Student: A phenylalanine sits on a helix at this site on the target, a DUF4180 domain-containing protein from Bacteroidota. The target sequence is: MKEKTIISHKNDGLTFLEIRSEEQFINNVQDVPDLFGELYGQYYDGIILYERNITPDFFDLQTKLAGEILQKFSNYRIRLVIVGDWSKYTSRSLEAFICESNRGKTVNFSSSPTEALELLSRIN

The starting design, a 77-residue minibinder, is: GPSIEQLSYQVIFLKYMVLDAKESGESPATIRASFEEELADIHAQLEEKRAENGEEFEEEIEELEEEAEEIEEAIDQ

This is the structural model for those sequences.
Amino acid sequence: MKEKTIISHKNDGLTFLEIRSEEQFINNVQDVPDLFGELYGQYYDGIILYERNITPDFFDLQTKLAGEILQKFSNYRIRLVIVGDWSKYTSRSLEAFICESNRGKTVNFSSSPTEALELLSRIN
Amino acid sequence: GPSIEQLSYQVIFLKYMVLDAKESGESPATIRASFEEELADIHAQLEEKRAENGEEFEEEIEELEEEAEEIEEAIDQ
Repeated sequence: MKEKTIISHKNDGLTFLEIRSEEQFINNVQDVPDLFGELYGQYYDGIILYERNITPDFFDLQTKLAGEILQKFSNYRIRLVIVGDWSKYTSRSLEAFICESNRGKTVNFSSSPTEALELLSRIN
Repeated sequence: GPSIEQLSYQVIFLKYMVLDAKESGESPATIRASFEEELADIHAQLEEKRAENGEEFEEEIEELEEEAEEIEEAIDQ
């Protein structure tokens, strides 16, 4: 049985759910609607996920998995911040994508949950 | 259909997927085959947004159309 700990953060009228788990639970595109189903009935504007809970294939742009997964968050109008260690990735294209994504508010990549919350507050 | 904001994100992601494929040494023919359907869909969605919104988002739509065209040109470079 997979267990997730959900921590609710409220800031300036927005609610974000931080999901903590020791398991990799985002392995394919279908896992995203399944996650939304697990959160049914809760009010939130966005989700904070951790890199360790997402398949490494997500971070290989050639798999197209990132595009498909992020499209699901966009289609449901749910903001996403992924917390992780981005310095270990050496692909110039991935680094540039992360940098450009961080200039917007749909998907952000941060190095800590504290930074994630700061990013979400600034985009308000 | 997707909002203009959602389309902007799709174009950005496509740009970096094409760049990554080029960095990996994939041929222009392979890159085009990999992304031609997505490019066509983006163009069609932008035409729908232009028709739906009149002049309200004209600059944003034009910018995305130009970016999509630049992506297509980059495949052959």

How do we know what a mutation does?

Tutor: The structures and the binding outcomes drawn from them are all computed, not measured. Each step is compared with the working design, meaning the best so far.

Student: Would L19A be expected to raise or lower binding?

Tutor: Neither; it would likely leave binding unchanged. The starting design has no reliable placement on the target, so the role of Leu19, in the binder's first helix, is unclear. Ala19 only grazes the target's Ser93. We keep leucine.

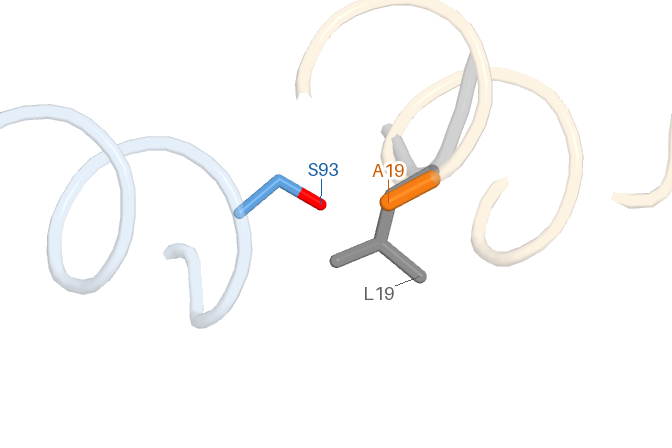
L19A is shown near target Ser93, with the old side chain gray, the new one orange and target residues blue. Here and below, any dashes link polar atoms that lie close in one sampled model; the description keeps to bonds found in a majority of the models.

Student: Is the I12Q/D20E/E26L version a better binder than the working design?

Tutor: No, it is predicted to be poorer, and is dropped. Binder positions 12 and 20 lie in the first helix, and 26 in a loop. Neither version docks convincingly, so contacts cannot explain the decline, and no single mutation can be blamed.

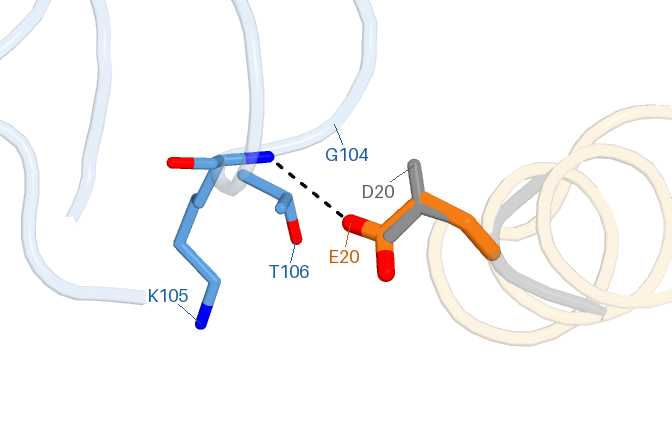
D20E is shown with target Gly104, Lys105 and Thr106, the old binder laid onto the new pose.

Student: With Q10K, does the binder become less sticky toward the target?

Tutor: No, it is modelled as about equally sticky. Lysine adds a positive charge to the first helix, but the binder's placement is uncertain with either residue. Gln10 stays.

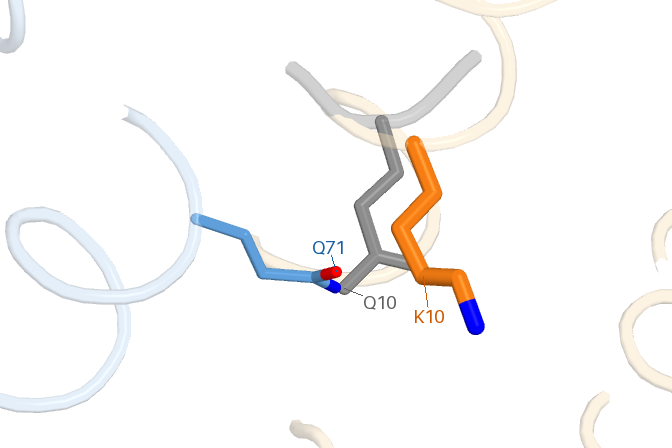
Q10K is shown with target Gln71.

Student: Does the F13E variant bind more tightly?

Tutor: No; predicted binding is weaker, so Phe13 stays. An aromatic ring on the binder's first helix gives way to a negative charge. Losing nonpolar surface may be the problem, but neither version has a trustworthy pose to confirm that.

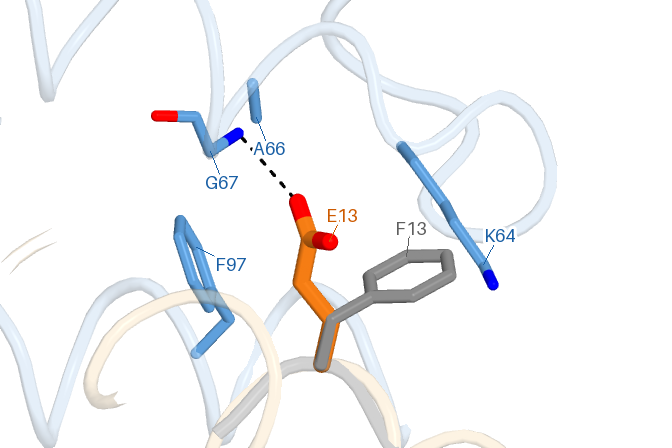
F13E is shown with target Lys64, Ala66, Gly67 and Phe97, the old binder laid onto the new pose.

Student: Does L19V cost us anything in binding?

Tutor: No cost is predicted; binding holds. Valine, like alanine, just brushes the target's Ser93, which suggests that side-chain size matters little here. The binder keeps Leu19.

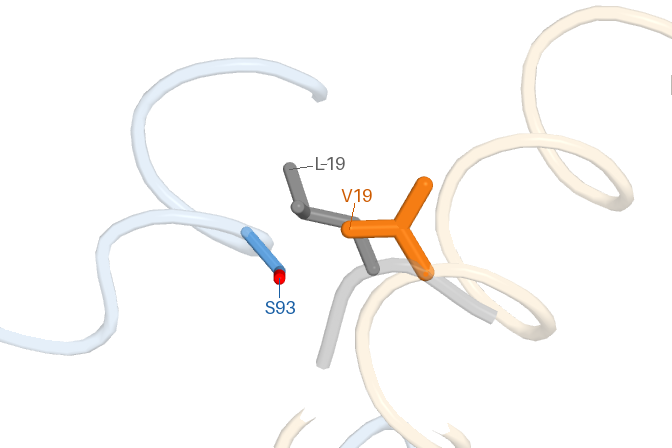
L19V is shown with target Ser93.

Student: I need a binder at least as good as the working design. Does Y9L clear that bar?

Tutor: Yes, and it is predicted to surpass it. With Tyr9 in the first helix, the binder has no dependable pose, whereas Leu9 rests against Leu70 and Gln71 on a target helix. Leucine is smaller and lacks the hydroxyl, so it plausibly fits better beside the nonpolar Leu70. Y9L is carried forward.

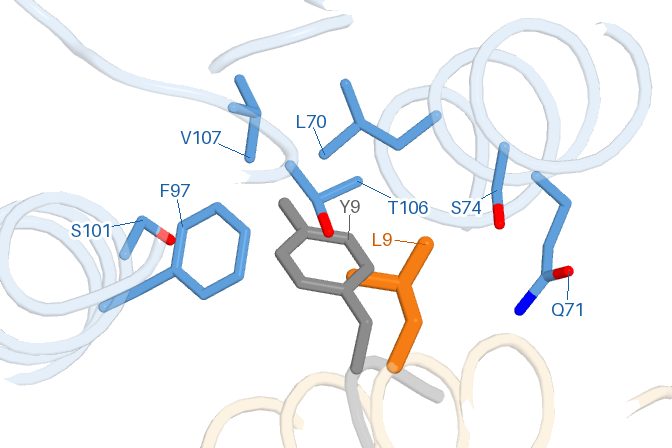
Y9L is shown with target residues including Leu70, Gln71, Phe97 and Thr106.

Student: On this new working design, would L19A raise or lower binding?

Tutor: Neither, by the prediction. Both leucine and alanine make only glancing contact with the target's Ser93, so trimming the side chain probably removes little of use. Leu19 remains.

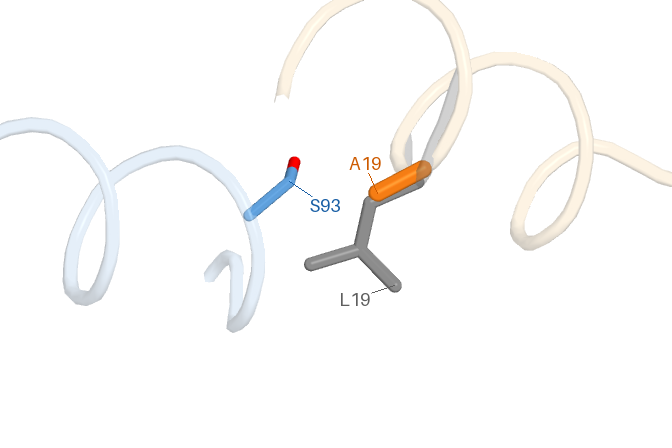
L19A is shown beside target Ser93.

Student: Is the S24R version a better binder?

Tutor: Yes, it is predicted to be far better, and becomes the working design. Ser24, in the binder's first helix, has no lasting contact, while Arg24 reaches the target's Gln62 and lies against it. Arginine's length probably helps, and its positive charge may suit the target's nearby Asp60. The gain comes even though Gln62 loses its hydrogen bonds to the binder's Asp20 and Met17 backbone.

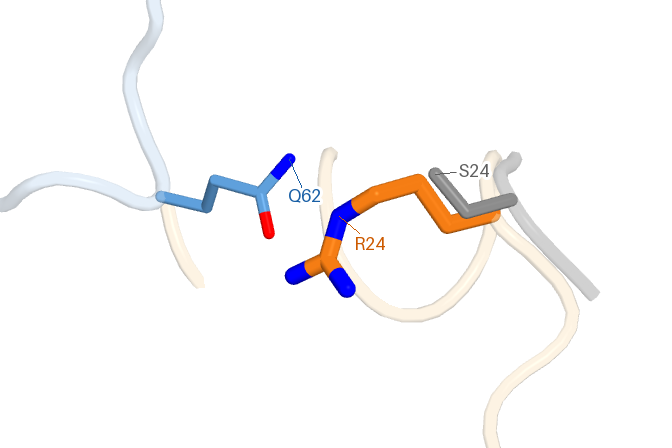
S24R is shown with target Gln62.

Student: With I12E/D20N/E23W, does the binder become less sticky?

Tutor: Yes, far less sticky in the prediction, so these first-helix mutations are discarded. Beforehand, binder Ile12 skims target Glu100. Binder Asp20, though near the like-charged target Asp60, sits against Leu61 and Ser93 and hydrogen-bonds to that serine. Binder Glu23 leans on target Arg92 and hydrogen-bonds to Ser91, Ser93 and the backbone of Arg92 and Ser93. Afterward, no reliable pose remains. Bulky tryptophan cannot accept hydrogen bonds as a carboxylate does, which could explain the loss, but the other mutations may contribute.

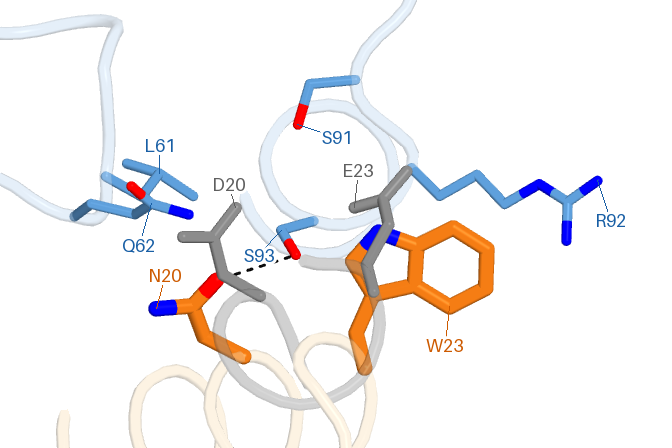
E23W and D20N are shown with target Leu61, Gln62, Ser91, Arg92 and Ser93.

Student: Does I12L/E26Q/S34N bind more tightly than the working design?

Tutor: Yes, it is computed to bind more tightly, and all three mutations are kept. Where Ile12 hardly reaches the target's Glu100, Leu12 settles against both Phe97 and Glu100. In the binder's loop, Glu26 has no steady partner, and Gln26 just brushes target Gln62. Position 34, in the second helix, makes no stable contact either way. Elsewhere, binder Leu9 now meets target Thr106, and binder Met17 and Asp20 regain their hydrogen bonds to Gln62. Leucine's different branching may fit the aromatic ring better, but its effect is not isolated.

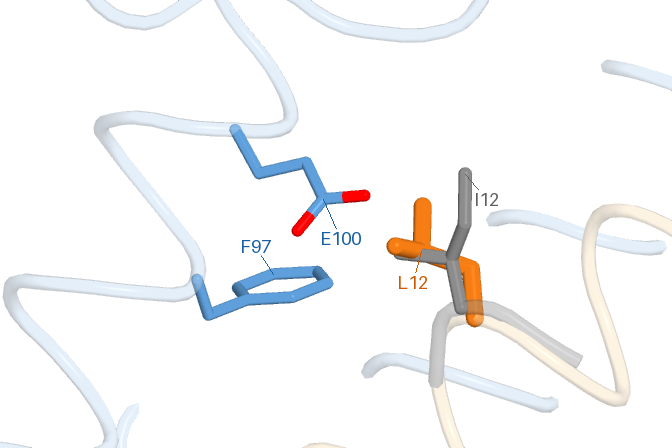
I12L is shown with target Phe97 and Glu100.

Student: Does E36A cost us any binding?

Tutor: No, binding is expected to hold. Neither glutamate nor alanine at this spot in the binder's second helix engages the target consistently, so the charge seems dispensable for binding. Glu36 stays.

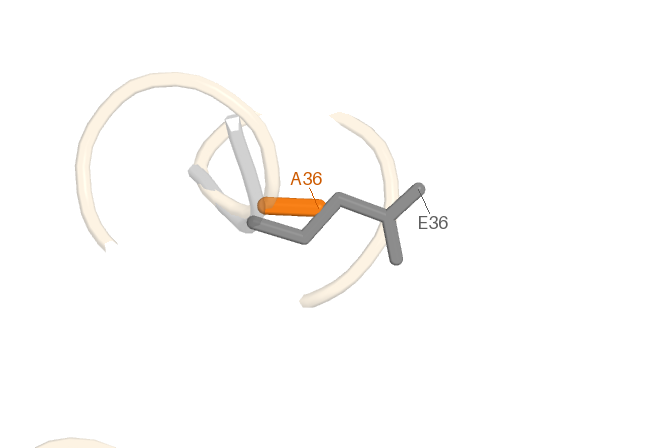
E36A is shown, with no target residue close enough to draw.

Student: Is F13V at least as good as the working design?

Tutor: Yes, and the prediction puts it ahead, so it is adopted. The binder's Phe13 spreads across target Leu61, Lys64, Ala66, Gly67 and Phe97, while Val13 touches only Gly67 and Phe97. More contact is therefore not always better. Perhaps a compact side chain lets the helix seat more comfortably. Since glutamate fares worse than phenylalanine in the starting design, staying nonpolar probably matters too.

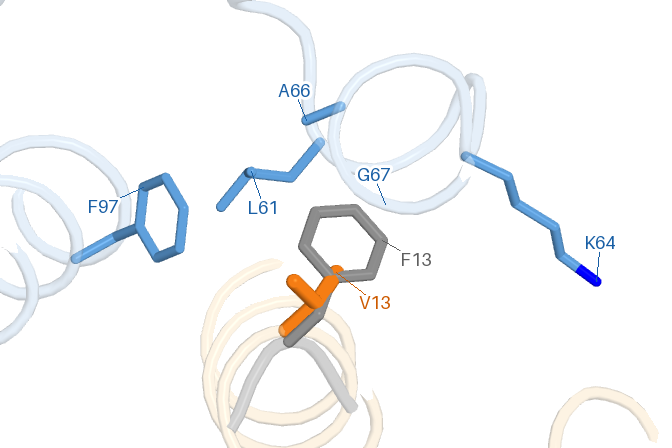
F13V is shown with target Leu61, Lys64, Ala66, Gly67 and Phe97.

Student: With Val13 in the binder, would L19A raise or lower binding?

Tutor: Neither; predicted binding is about the same. Either residue only skims the target's Ser93. Binder Asp20 gains packing against target Gln62, and binder Gln26 a hydrogen bond to it, without a clear benefit. We retain Leu19.

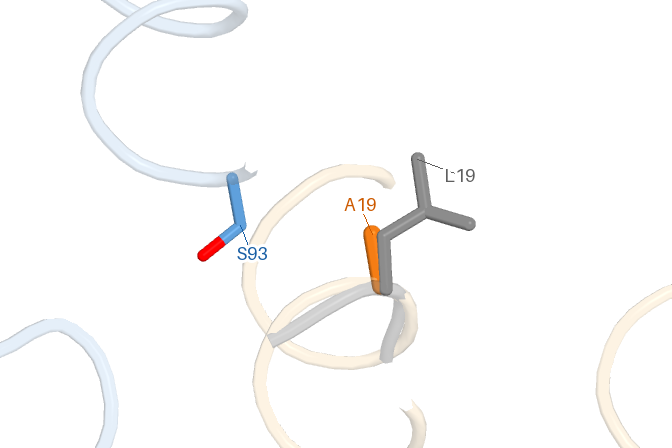
L19A is shown with target Ser93.

Student: Is the A74S version a better binder?

Tutor: No, the two are predicted to be on par, and Ala74 stays. This position in the binder's third helix has no persistent target contact, with or without the hydroxyl. Binder Leu19 sits more snugly against target Ser93, to no evident effect.

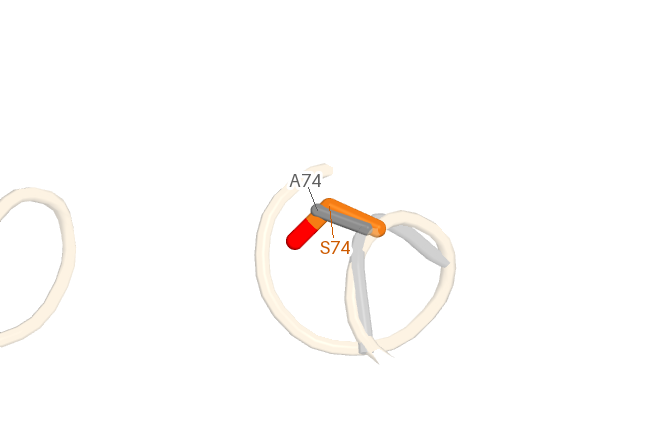
A74S is shown, with no target residue near enough to draw.

Student: With D20L, does the binder become less sticky?

Tutor: Yes, it is modelled as far less sticky, so Asp20 stays. Leucine removes the like charge near target Asp60 and lies against Leu61, Gln62 and Ser93, but cannot make aspartate's side-chain hydrogen bonds to Gln62 and Ser93. The binder's backbone at positions 19 and 20 does bond to Ser93. However, target Gln62 loses its bond to the binder's Met17 backbone and its contact with Arg24, and binder Glu23 no longer rests on target Arg92. The polar network appears to be worth more than relief from the repulsion.

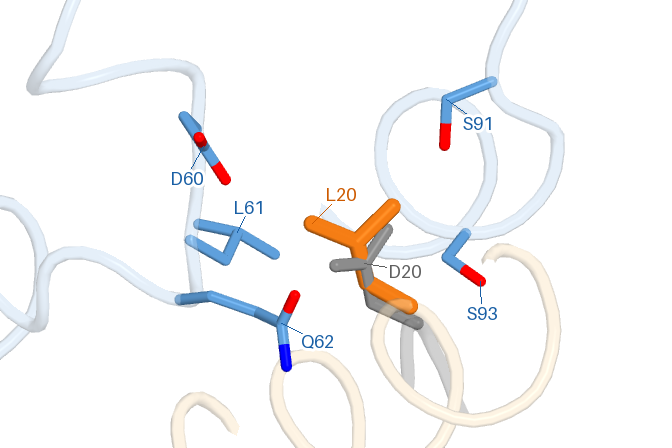
D20L is shown with target Asp60, Leu61, Gln62, Ser91 and Ser93.

Student: Does F57L bind more tightly?

Tutor: No, computed binding is essentially unchanged. The position is in a binder loop where neither side chain holds a contact with the target, which probably explains the indifference. Phe57 is retained.

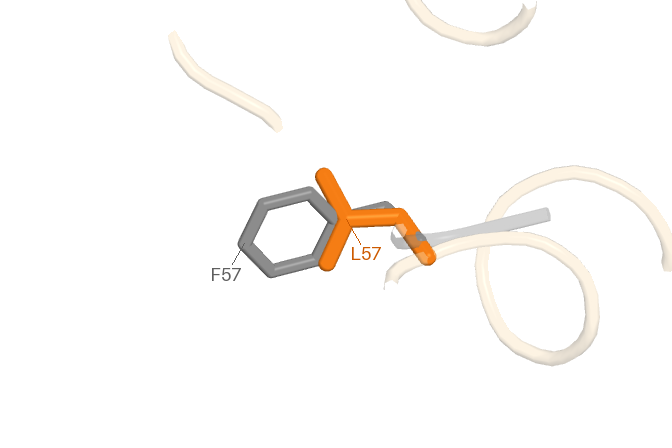
F57L is shown, with no target residue within drawing range.

Student: Which design is best overall?

Tutor: The one carrying Y9L/I12L/F13V/S24R/E26Q/S34N. It is predicted to bind far better than the start, with a confidently modelled interface. Its sequence is: GPSIEQLSLQVLVLKYMVLDAKERGQSPATIRANFEEELADIHAQLEEKRAENGEEFEEEIEELEEEAEEIEEAIDQ

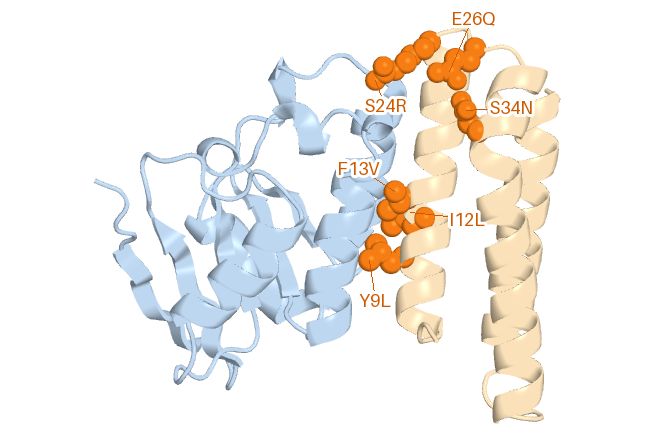
The whole final complex is shown with the target pale blue, the binder pale orange and side chains that differ from the start as orange spheres.

Student: What does this target want from a binder?

Tutor: The predictions favor one helix presenting a nonpolar patch followed by a polar one. Medium or small aliphatic side chains suit the first patch: binder Leu9 against target Leu70, Gln71 and Thr106, and binder Leu12 and Val13 against target Phe97. The polar patch favors carboxylates at 20 and 23, hydrogen-bonding around target Gln62 and Ser91 to Ser93. It also favors a long, positive residue at 24, where arginine forms a salt bridge with target Asp60 in the final model.

Other binder residues support the interface, though no step tests them. Gln6 hydrogen-bonds to target Gln71 and Asn75, Lys15 pairs with target Glu100, Tyr16 covers target Ala96, Phe97 and Glu100, and Met17 lies against target Leu61 and Lys64.

The mutations at binder positions 10, 19, 36, 57 and 74 make little predicted difference. The predictions argue against tyrosine at 9, a large ring or negative charge at 13, and especially leucine in place of Asp20. Polar residues at 12 and tryptophan at 23 also look risky, though they appear only alongside other mutations.